# Notebook: a nanobody against phosphoserine phosphatase from Methanosarcina siciliae

The target is phosphoserine phosphatase from the archaeon Methanosarcina siciliae; the sequence used may be only one domain of it. Enzymes of this name remove the phosphate from phosphoserine to give serine.

Target sequence: MRNIELASQLVAAQAEKNEIKNSLKTDSGNQEIILKKIEKMTNTINEKSEAVDSIPEGLTATEVAVVRIARQDEIERIKLEKQRLRDLLGVE

The site lies on helical residues between the target's T62 and R77. It has a greasy part (A65, V66, V67, I69, A70) and a charged part (D73, E74, E76, R77). A binder here has to serve both.

The binder is a nanobody, a single antibody domain with three variable loops, CDR1 to CDR3, on a conserved framework. Its residues are numbered sequentially along the chain, not by an antibody scheme.

Starting binder sequence: QVQLQESGGGLVQAGGSLRLSCAASGRTSILNILGWFRQAPGKEREFVAAVSVESGRTYYADSVKGRFTISRDNAKNTVFLQMNSLKPEDTAVYYCAGVEYDLSPSRINIYNYWGKGTQVTVSS

Predicted structure:
Amino acid sequence: MRNIELASQLVAAQAEKNEIKNSLKTDSGNQEIILKKIEKMTNTINEKSEAVDSIPEGLTATEVAVVRIARQDEIERIKLEKQRLRDLLGVE
Amino acid sequence: QVQLQESGGGLVQAGGSLRLSCAASGRTSILNILGWFRQAPGKEREFVAAVSVESGRTYYADSVKGRFTISRDNAKNTVFLQMNSLKPEDTAVYYCAGVEYDLSPSRINIYNYWGKGTQVTVSS
Repeated sequence: MRNIELASQLVAAQAEKNEIKNSLKTDSGNQEIILKKIEKMTNTINEKSEAVDSIPEGLTATEVAVVRIARQDEIERIKLEKQRLRDLLGVE
Repeated sequence: QVQLQESGGGLVQAGGSLRLSCAASGRTSILNILGWFRQAPGKEREFVAAVSVESGRTYYADSVKGRFTISRDNAKNTVFLQMNSLKPEDTAVYYCAGVEYDLSPSRINIYNYWGKGTQVTVSS
């Protein structure tokens, strides 16, 4: 079972944020949390996209290909989850 | 443990077609990407095609775009490579590959798993 990176951080802070979480159960509070996740995901996509071709020295051509595909797939997975969250909020 | 088993290789004339299969077994839930690499004699193993397990997005080497199609049967953890318009330069041992990567905030690790390979020979 895998959580998106941003979601796993929320679990670690659960106990100290319980009272704040009750106030964030409103529709507007939930929307703000999701919007912040979307912003962080956008920044992560940008950073990783700039690094896609940053290949460590000493790798074989096979290893380079594996690294490139893994990095591209990671970015695409984040883009898909970002779009799912945008669809949830009804924004484009 | 991940085990990958290829099948479907053989001898075919140029212009012909073959369909390769790869069955993944064991701890297959850890795999993010399933795909194909190939190795001709005296050359390094090169990327051919891959598919994302979660998104279904496909990736192809430029040399095979338009001729090869990768697909996946989720129910069986099986990936297929349909190879059309085969050329003698497609002659190689084709390896099924599984790729695991970790997206945790603290690290990014990439691991790959290989099948034993299946020979594809394209005669002119």

In the starting model, I33 in CDR1 rests against the target's I69 and D73. In CDR2, S52 and Y59 hydrogen-bond to D73, E54 forms a salt bridge with R77, and R57 forms one with E76. In CDR3, V99 and I110 cover greasy residues, Y101 spans A70, D73 and E74, and L103 lies on E74. Framework residues F37, R45, F47 and W114 add contacts around T62, A65, V66 and I69.

Nobody has measured binding here: structures and outcomes alike are computed by a prediction model.

Each candidate below is compared with the baseline, the best design so far.

## 1. E54->W + Y101->K

The first candidate changes two loops. E54, in CDR2, pairs its negative charge with the target's R77. Y101, in CDR3, lies against A70, D73 and E74 and hydrogen-bonds to D73.

Together the mutations are expected to hurt, and the starting design remains the baseline. The model gives no reliable placement for W54 or K101, so new contacts cannot be read. One likely factor is that tryptophan has no charge to offer R77.

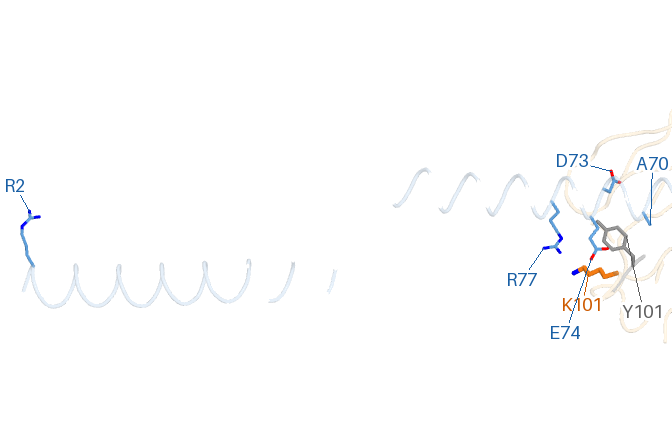
Close-up of Y101->K, with the old side chain gray, the new one orange, and the target's R2, A70, D73, E74 and R77 blue. These views use one predicted model apiece and draw its polar contacts as dashes; only those that persist from model to model count as bonds in the text.

## 2. I33->A + L103->G

I33 in CDR1 covers the target's I69 and D73, while L103 in CDR3 rests on E74. Both mutations shorten the side chain, L103->G removing it entirely.

The pair is expected to hurt badly, and the baseline is unchanged. The binder's position becomes uncertain in the model. Lost greasy bulk probably contributes, though the two positions cannot be separated.

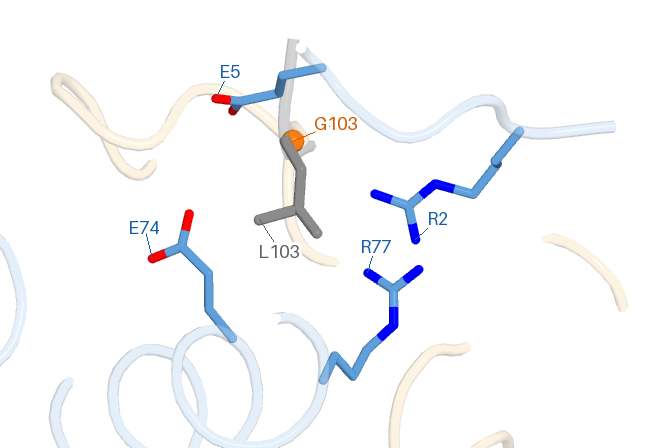
Close-up of L103->G laid onto the earlier design's pose, near the target's R2, E5, E74 and R77.

## 3. I33->S + S55->H

I33 is again the residue against I69 and D73, now replaced by a small polar one. S55, in CDR2, only grazes the target's D73 and L80, and histidine makes it larger.

A large loss is predicted, so this candidate is set aside. Neither new residue has a dependable position. Serine is a poor substitute for isoleucine beside greasy I69, which may be part of the problem; the share due to H55 is unknown.

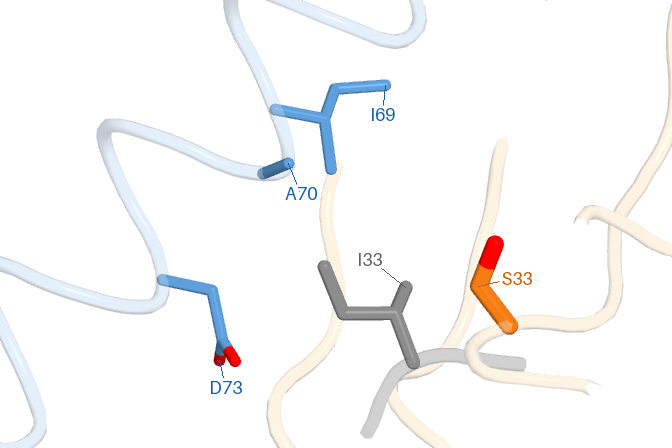
Close-up of I33->S, with the target's I69, A70 and D73.

## 4. L103->Y

This candidate has one mutation. L103, in CDR3, lies on the target's E74, and tyrosine puts a larger ring with a polar hydroxyl in its place.

The change is expected to hurt, and the baseline stands. With no trusted pose for Y103, its contacts remain unknown. The added size may be hard to accommodate here.

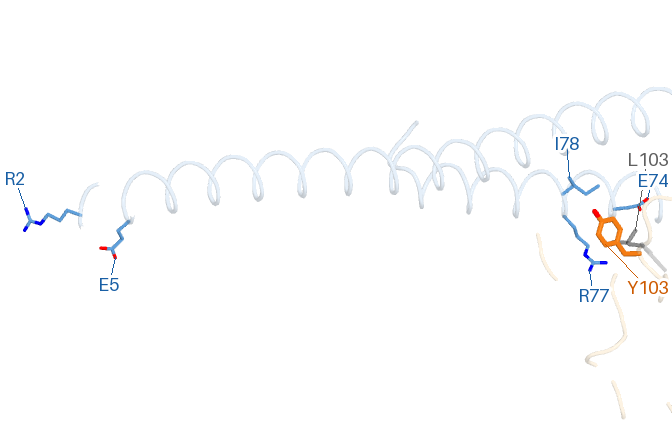
Close-up of L103->Y, with the target's R2, E5, E74, R77 and I78.

## 5. Y59->K + L103->F

Y59, in CDR2, packs against the target's D73 and hydrogen-bonds to it. Lysine swaps the ring for a flexible positive chain. At L103, next to E74, phenylalanine brings a ring without a hydroxyl.

This combination is expected to hurt severely, and the baseline does not move. The model cannot place the altered interface with confidence. A positive charge near D73 looks attractive on paper, but it evidently does not rescue the pair; losing the tyrosine's ring may matter more.

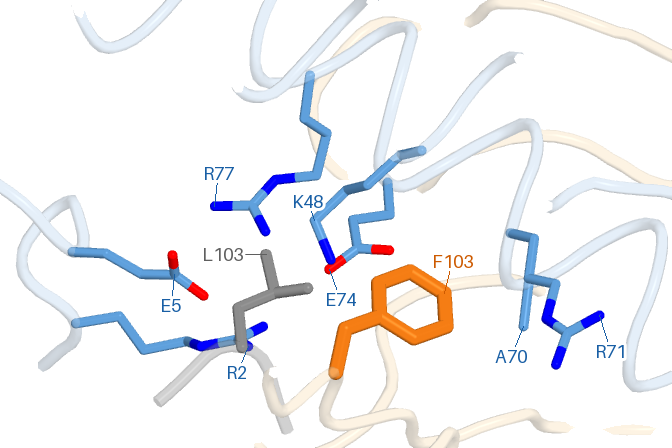
Close-up of L103->F laid onto the earlier design's pose, near the target's R2, E5, K48, A70, R71, E74 and R77.

## 6. S55->Y + V99->M

S55 sits at the edge of CDR2's contact, close to D73 and L80 of the target. V99, in CDR3, packs against V66. The mutations give the first a large aromatic ring and the second a longer, more flexible greasy chain.

The predicted effect is strongly harmful, and the earlier design is kept. No clear arrangement emerges for either residue. Both side chains grow, so crowding is a plausible cause, but nothing shows which one is responsible.

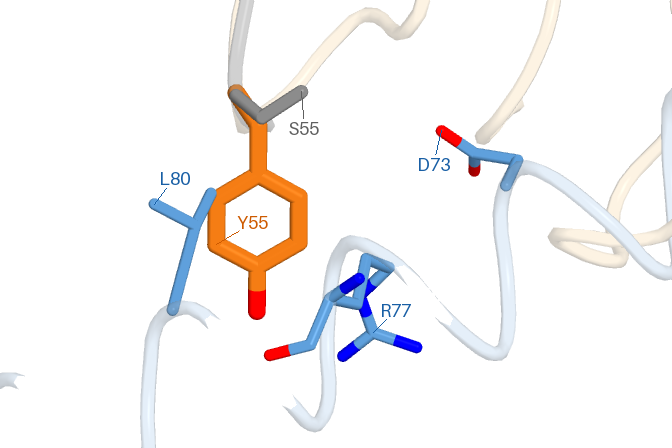
Close-up of S55->Y laid onto the earlier design's pose, near the target's D73, R77 and L80.

## 7. Y59->R + Y101->H

Both tyrosines here pack against and hydrogen-bond to the target's D73; Y101 also reaches A70 and E74. Arginine at 59 is long and positive, and histidine at 101 is a smaller, more polar ring.

The candidate is expected to hurt badly, leaving the baseline as it was. Its binding pose is not resolved well enough to list contacts. Replacing two tyrosines at once probably weakens the shared hold on D73.

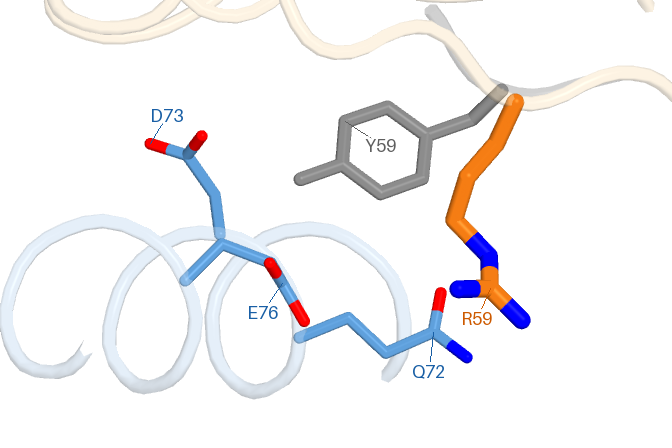
Close-up of Y59->R laid onto the earlier design's pose, near the target's Q72, D73 and E76.

## 8. Y59->M + P105->W

Y59 keeps its baseline role of packing and hydrogen bonding at D73. P105, in CDR3, has no lasting contact with the target. Methionine makes position 59 greasy and flexible; tryptophan makes position 105 very large.

The model expects a heavy penalty, and the candidate is not carried forward. It finds no convincing pose for the new pair. Methionine cannot replace tyrosine's hydrogen bond to D73, a likely part of the loss.

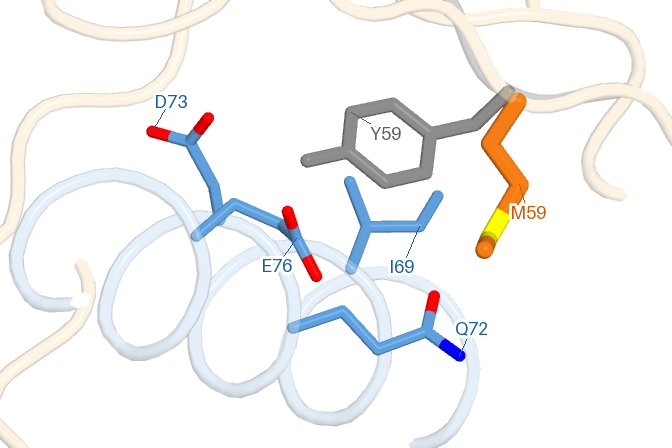
Close-up of Y59->M laid onto the earlier design's pose, near the target's I69, Q72, D73 and E76.

## 9. Y101->R + P105->L

Y101 contacts A70, D73 and E74 and hydrogen-bonds to D73; P105 makes no steady contact. Arginine brings positive charge near two acidic target residues, while leucine removes proline's rigid ring.

Another large loss is predicted, and the starting design is still the baseline. The contacts of R101 and L105 stay unresolved. Opposite charge alone seems not to make up for the lost aromatic ring, although P105->L may also contribute.

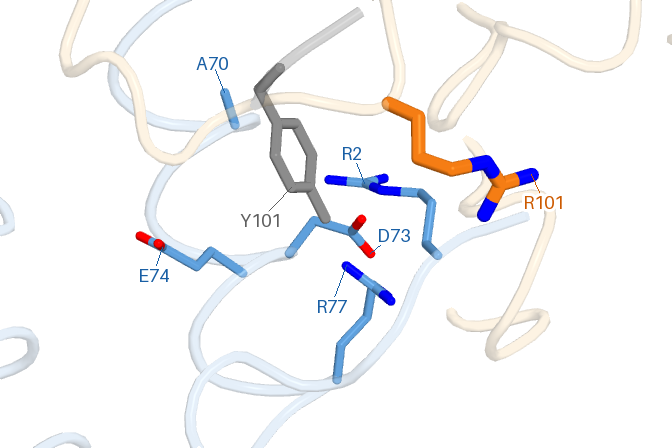
Close-up of Y101->R laid onto the earlier design's pose, near the target's R2, A70, D73, E74 and R77.

## 10. S104->R

S104 is a CDR3 residue with no steady target contact. Arginine makes it long and positively charged.

This mutation is expected to help, and the design with R104 becomes the baseline. R104 itself still has no steady contact, but the whole pose shifts. Y59 now also packs on the target's Q72, L103 on V67 and I110 on E63. In exchange, F37 leaves V66, R45 loses its backbone hydrogen bond to T62, and Y101 loses its hydrogen bond to D73. The contacts do not explain how a residue away from the target brings this about.

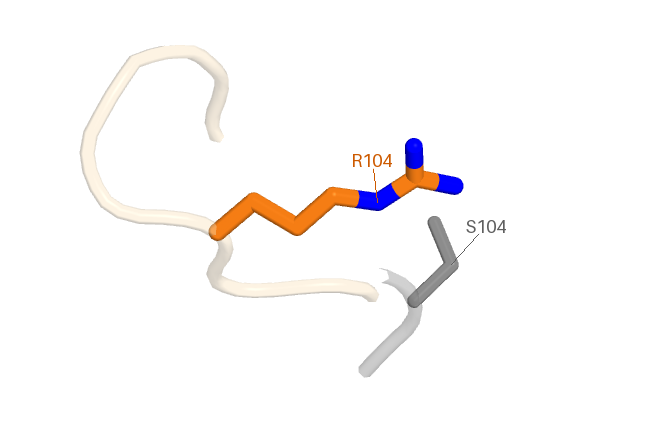
Close-up of S104->R, with the old binder laid onto the new pose and no target residue close enough to be drawn.

## 11. S52->R

S52, in CDR2, hydrogen-bonds to the target's D73. Arginine offers the opposite charge to D73 but is far larger.

The mutation is expected to hurt badly, and the baseline keeps S52. The model loses confidence in the pose, so no salt bridge can be claimed. Size is the likely obstacle: a long side chain may not fit where serine does.

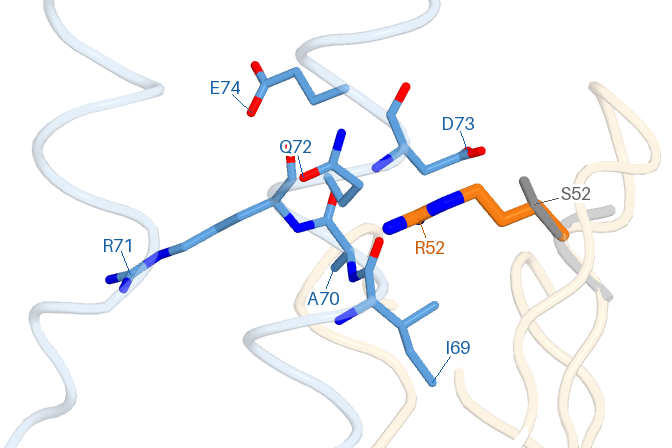
Close-up of S52->R laid onto the earlier design's pose, near the target's I69, A70, R71, Q72, D73 and E74.

## 12. I110->R + N112->E

In the shifted pose, I110 of CDR3 packs on the target's E63 and V66, while nearby N112 only brushes T62 and V66. The mutations put a positive charge at 110 and a negative one at 112.

A severe loss is predicted, and the baseline remains the R104 design. There is no settled interface to inspect. Both mutations place charge near greasy V66, which probably suits it poorly, but their effects are not separated.

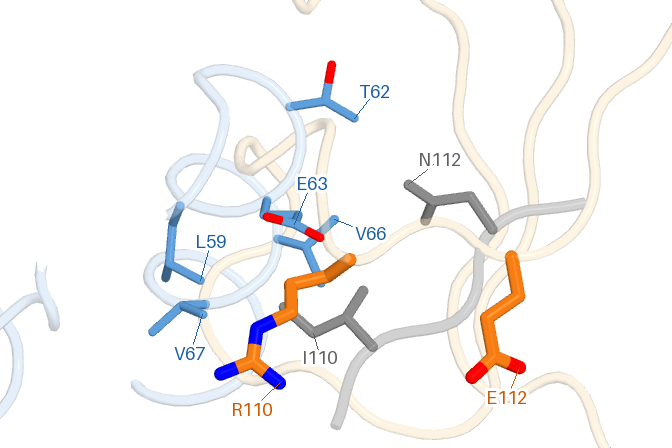
Close-up of I110->R + N112->E laid onto the earlier design's pose, near the target's L59, T62, E63, V66 and V67.

## 13. I33->L + S52->V

At this stage I33 packs on the target's I69, and S52 hydrogen-bonds to D73. Leucine keeps position 33 greasy and similar in size, whereas valine exchanges a small polar residue for a compact greasy one.

The pair is expected to help and becomes the baseline. L33 still packs on I69, and V52 now packs on D73 instead of hydrogen-bonding to it. Nearby, the side chain of R57 gains a salt bridge with D73 and a hydrogen bond to its backbone. That new charge pairing may compensate for the bond lost by S52; the pair does not show which mutation matters more.

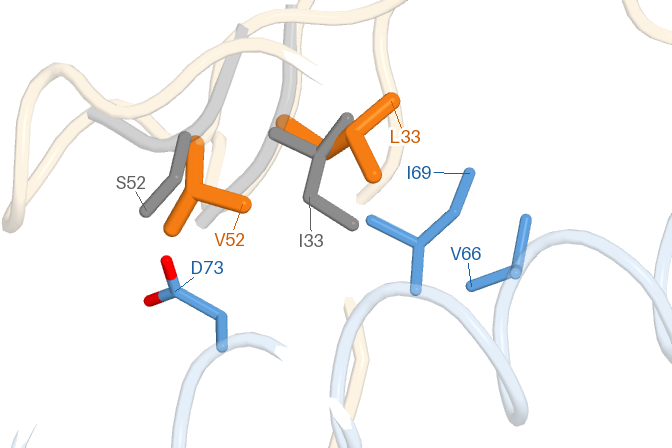
Close-up of S52->V + I33->L, with the target's V66, I69 and D73.

## 14. I110->V

I110 packs on the target's E63 and V66. Valine is also greasy, but slightly shorter.

This small mutation is expected to hurt badly, and I110 stays in the baseline. The predicted pose is no longer dependable. Isoleucine's extra reach may be needed at this spot, though the size of the effect is surprising for so modest a change.

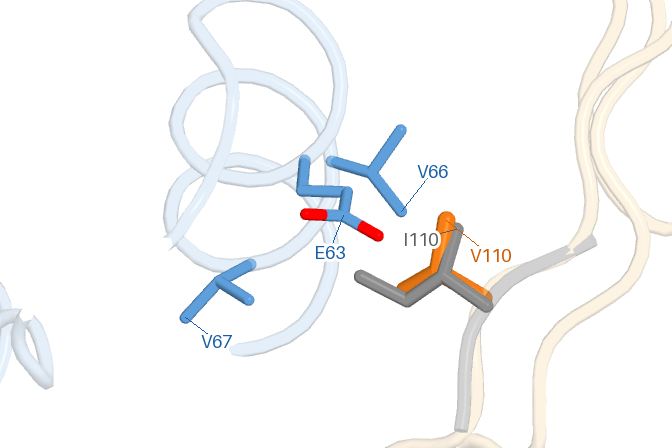
Close-up of I110->V, with the target's E63, V66 and V67.

## 15. L33->S + V52->F

L33 packs on the target's I69 and V52 on D73. Serine makes position 33 small and polar; phenylalanine makes position 52 large and aromatic.

The model predicts a large loss, and both baseline residues are retained. It cannot fix the new side chains in place. Loss of greasy contact at 33 and excess bulk at 52 are both plausible, and the pair does not tell them apart.

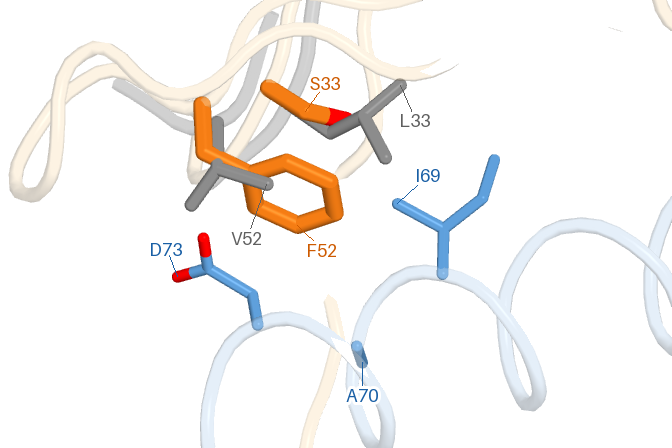
Close-up of V52->F + L33->S laid onto the earlier design's pose, near the target's I69, A70 and D73.

## 16. L33->G + V52->Y

The same two contacts are altered: L33 on I69 and V52 on D73. Glycine leaves no side chain at 33, and tyrosine adds a bulky ring with a hydroxyl at 52.

This too is expected to hurt badly, so the baseline carries on with L33 and V52. No contact can be assigned with confidence. Without a side chain, position 33 cannot cover I69, a probable contributor alongside the larger ring at 52.

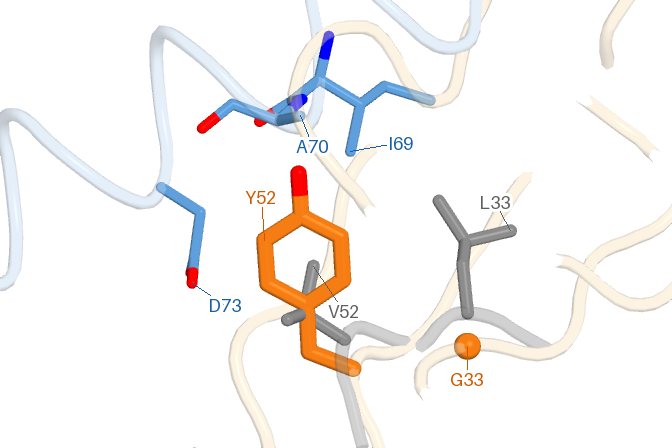
Close-up of V52->Y + L33->G laid onto the earlier design's pose, near the target's I69, A70 and D73.

## 17. Y101->F

In the current baseline, Y101 packs on the target's V66 and A70 and no longer hydrogen-bonds to D73. Phenylalanine keeps the ring and drops only the hydroxyl.

The mutation is expected neither to help nor to hurt noticeably, and the baseline keeps Y101. F101 packs on the same two residues. The hydroxyl has no listed partner in this pose, which probably explains why removing it costs so little.

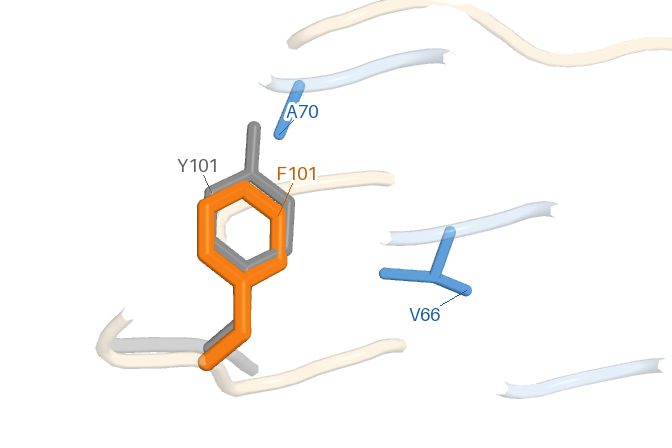
Close-up of Y101->F, with the target's V66 and A70.

## 18. R104->S + N112->F

R104 has no steady target contact, and this mutation restores the original serine. N112, at the end of CDR3, barely meets T62 and V66; phenylalanine gives it a large greasy ring.

The pair is expected to help and becomes the baseline. S104 remains clear of the target, while F112 packs on T62, E63 and V66. W114 gives up its contact with T62. The new aromatic contact with V66 is a likely source of the gain, but the return to serine came with it, so its share is unknown.

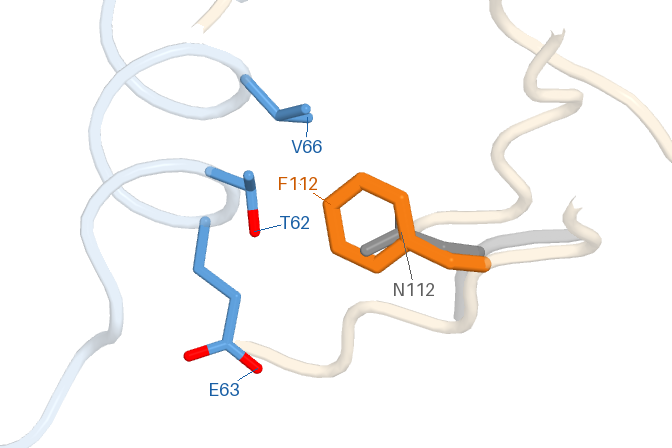
Close-up of N112->F, with the target's T62, E63 and V66.

## 19. Y59->R + F112->H

Y59 now packs on the target's I69, Q72 and D73 and hydrogen-bonds to D73; F112 packs on T62, E63 and V66. Arginine replaces one ring with a long positive chain, and histidine replaces the other with a smaller, more polar ring.

The candidate is expected to hurt, and the baseline is kept. Here the new contacts can be read: R59 retains only I69, and H112 keeps T62 and E63 but loses V66. The thinner contact at both positions fits the predicted loss, without dividing the blame.

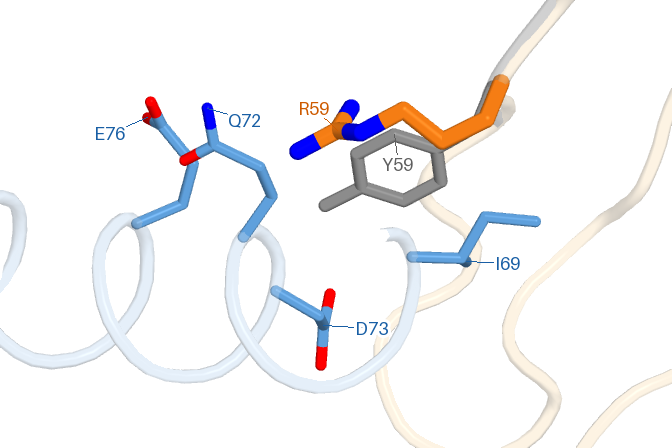
Close-up of Y59->R, with the target's I69, Q72, D73 and E76.

## The design that stands

The best design is the one reached at candidate 18. It differs from the start by I33->L, S52->V and N112->F, with position 104 back to serine. It is expected to be far better than the starting design, though its modelled interface is only moderately certain.

Final binder sequence: QVQLQESGGGLVQAGGSLRLSCAASGRTSILNLLGWFRQAPGKEREFVAAVVVESGRTYYADSVKGRFTISRDNAKNTVFLQMNSLKPEDTAVYYCAGVEYDLSPSRINIYFYWGKGTQVTVSS

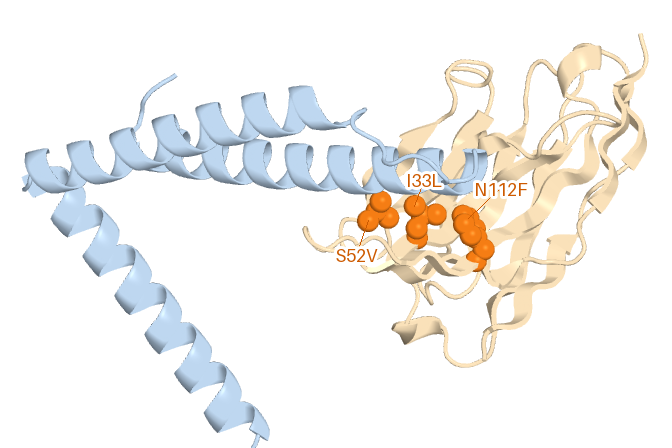
The whole final complex, with the target pale blue, the binder pale orange, and the side chains that differ from the start shown as orange spheres.

## What this target wants from a binder

The predictions favor greasy side chains of the right size over the target's V66 and I69. Position 33 wants leucine or isoleucine against I69; alanine, serine and glycine all appear in losing pairs. Position 110 wants isoleucine, since even valine alone is expected to hurt badly. Phenylalanine at 112 gains contact with V66 and neighboring residues, whereas glutamate and histidine there belong to losing pairs.

Around the target's D73, the predictions favor tyrosine at 59: lysine, methionine and arginine all fare worse, though always with a second mutation. Position 52 favors something compact. Valine is in a winning pair, arginine alone hurts badly, and the large rings appear only in losing pairs. R57 is worth keeping for its modelled salt bridge with D73, although no candidate tests it directly.

At 101 an aromatic ring seems to be what counts, as phenylalanine matches tyrosine in the later pose. Leucine is the safer choice at 103, where tyrosine alone is expected to hurt. Position 104 is less clear: arginine helps in one background, and serine returns in a later winning pair.

What to avoid is adding positive charge merely because D73 is acidic, putting charge beside V66, or enlarging side chains without evidence of room. Losses at 54, 55, 99 and 105 came only in pairs, so they advise caution rather than a firm rule.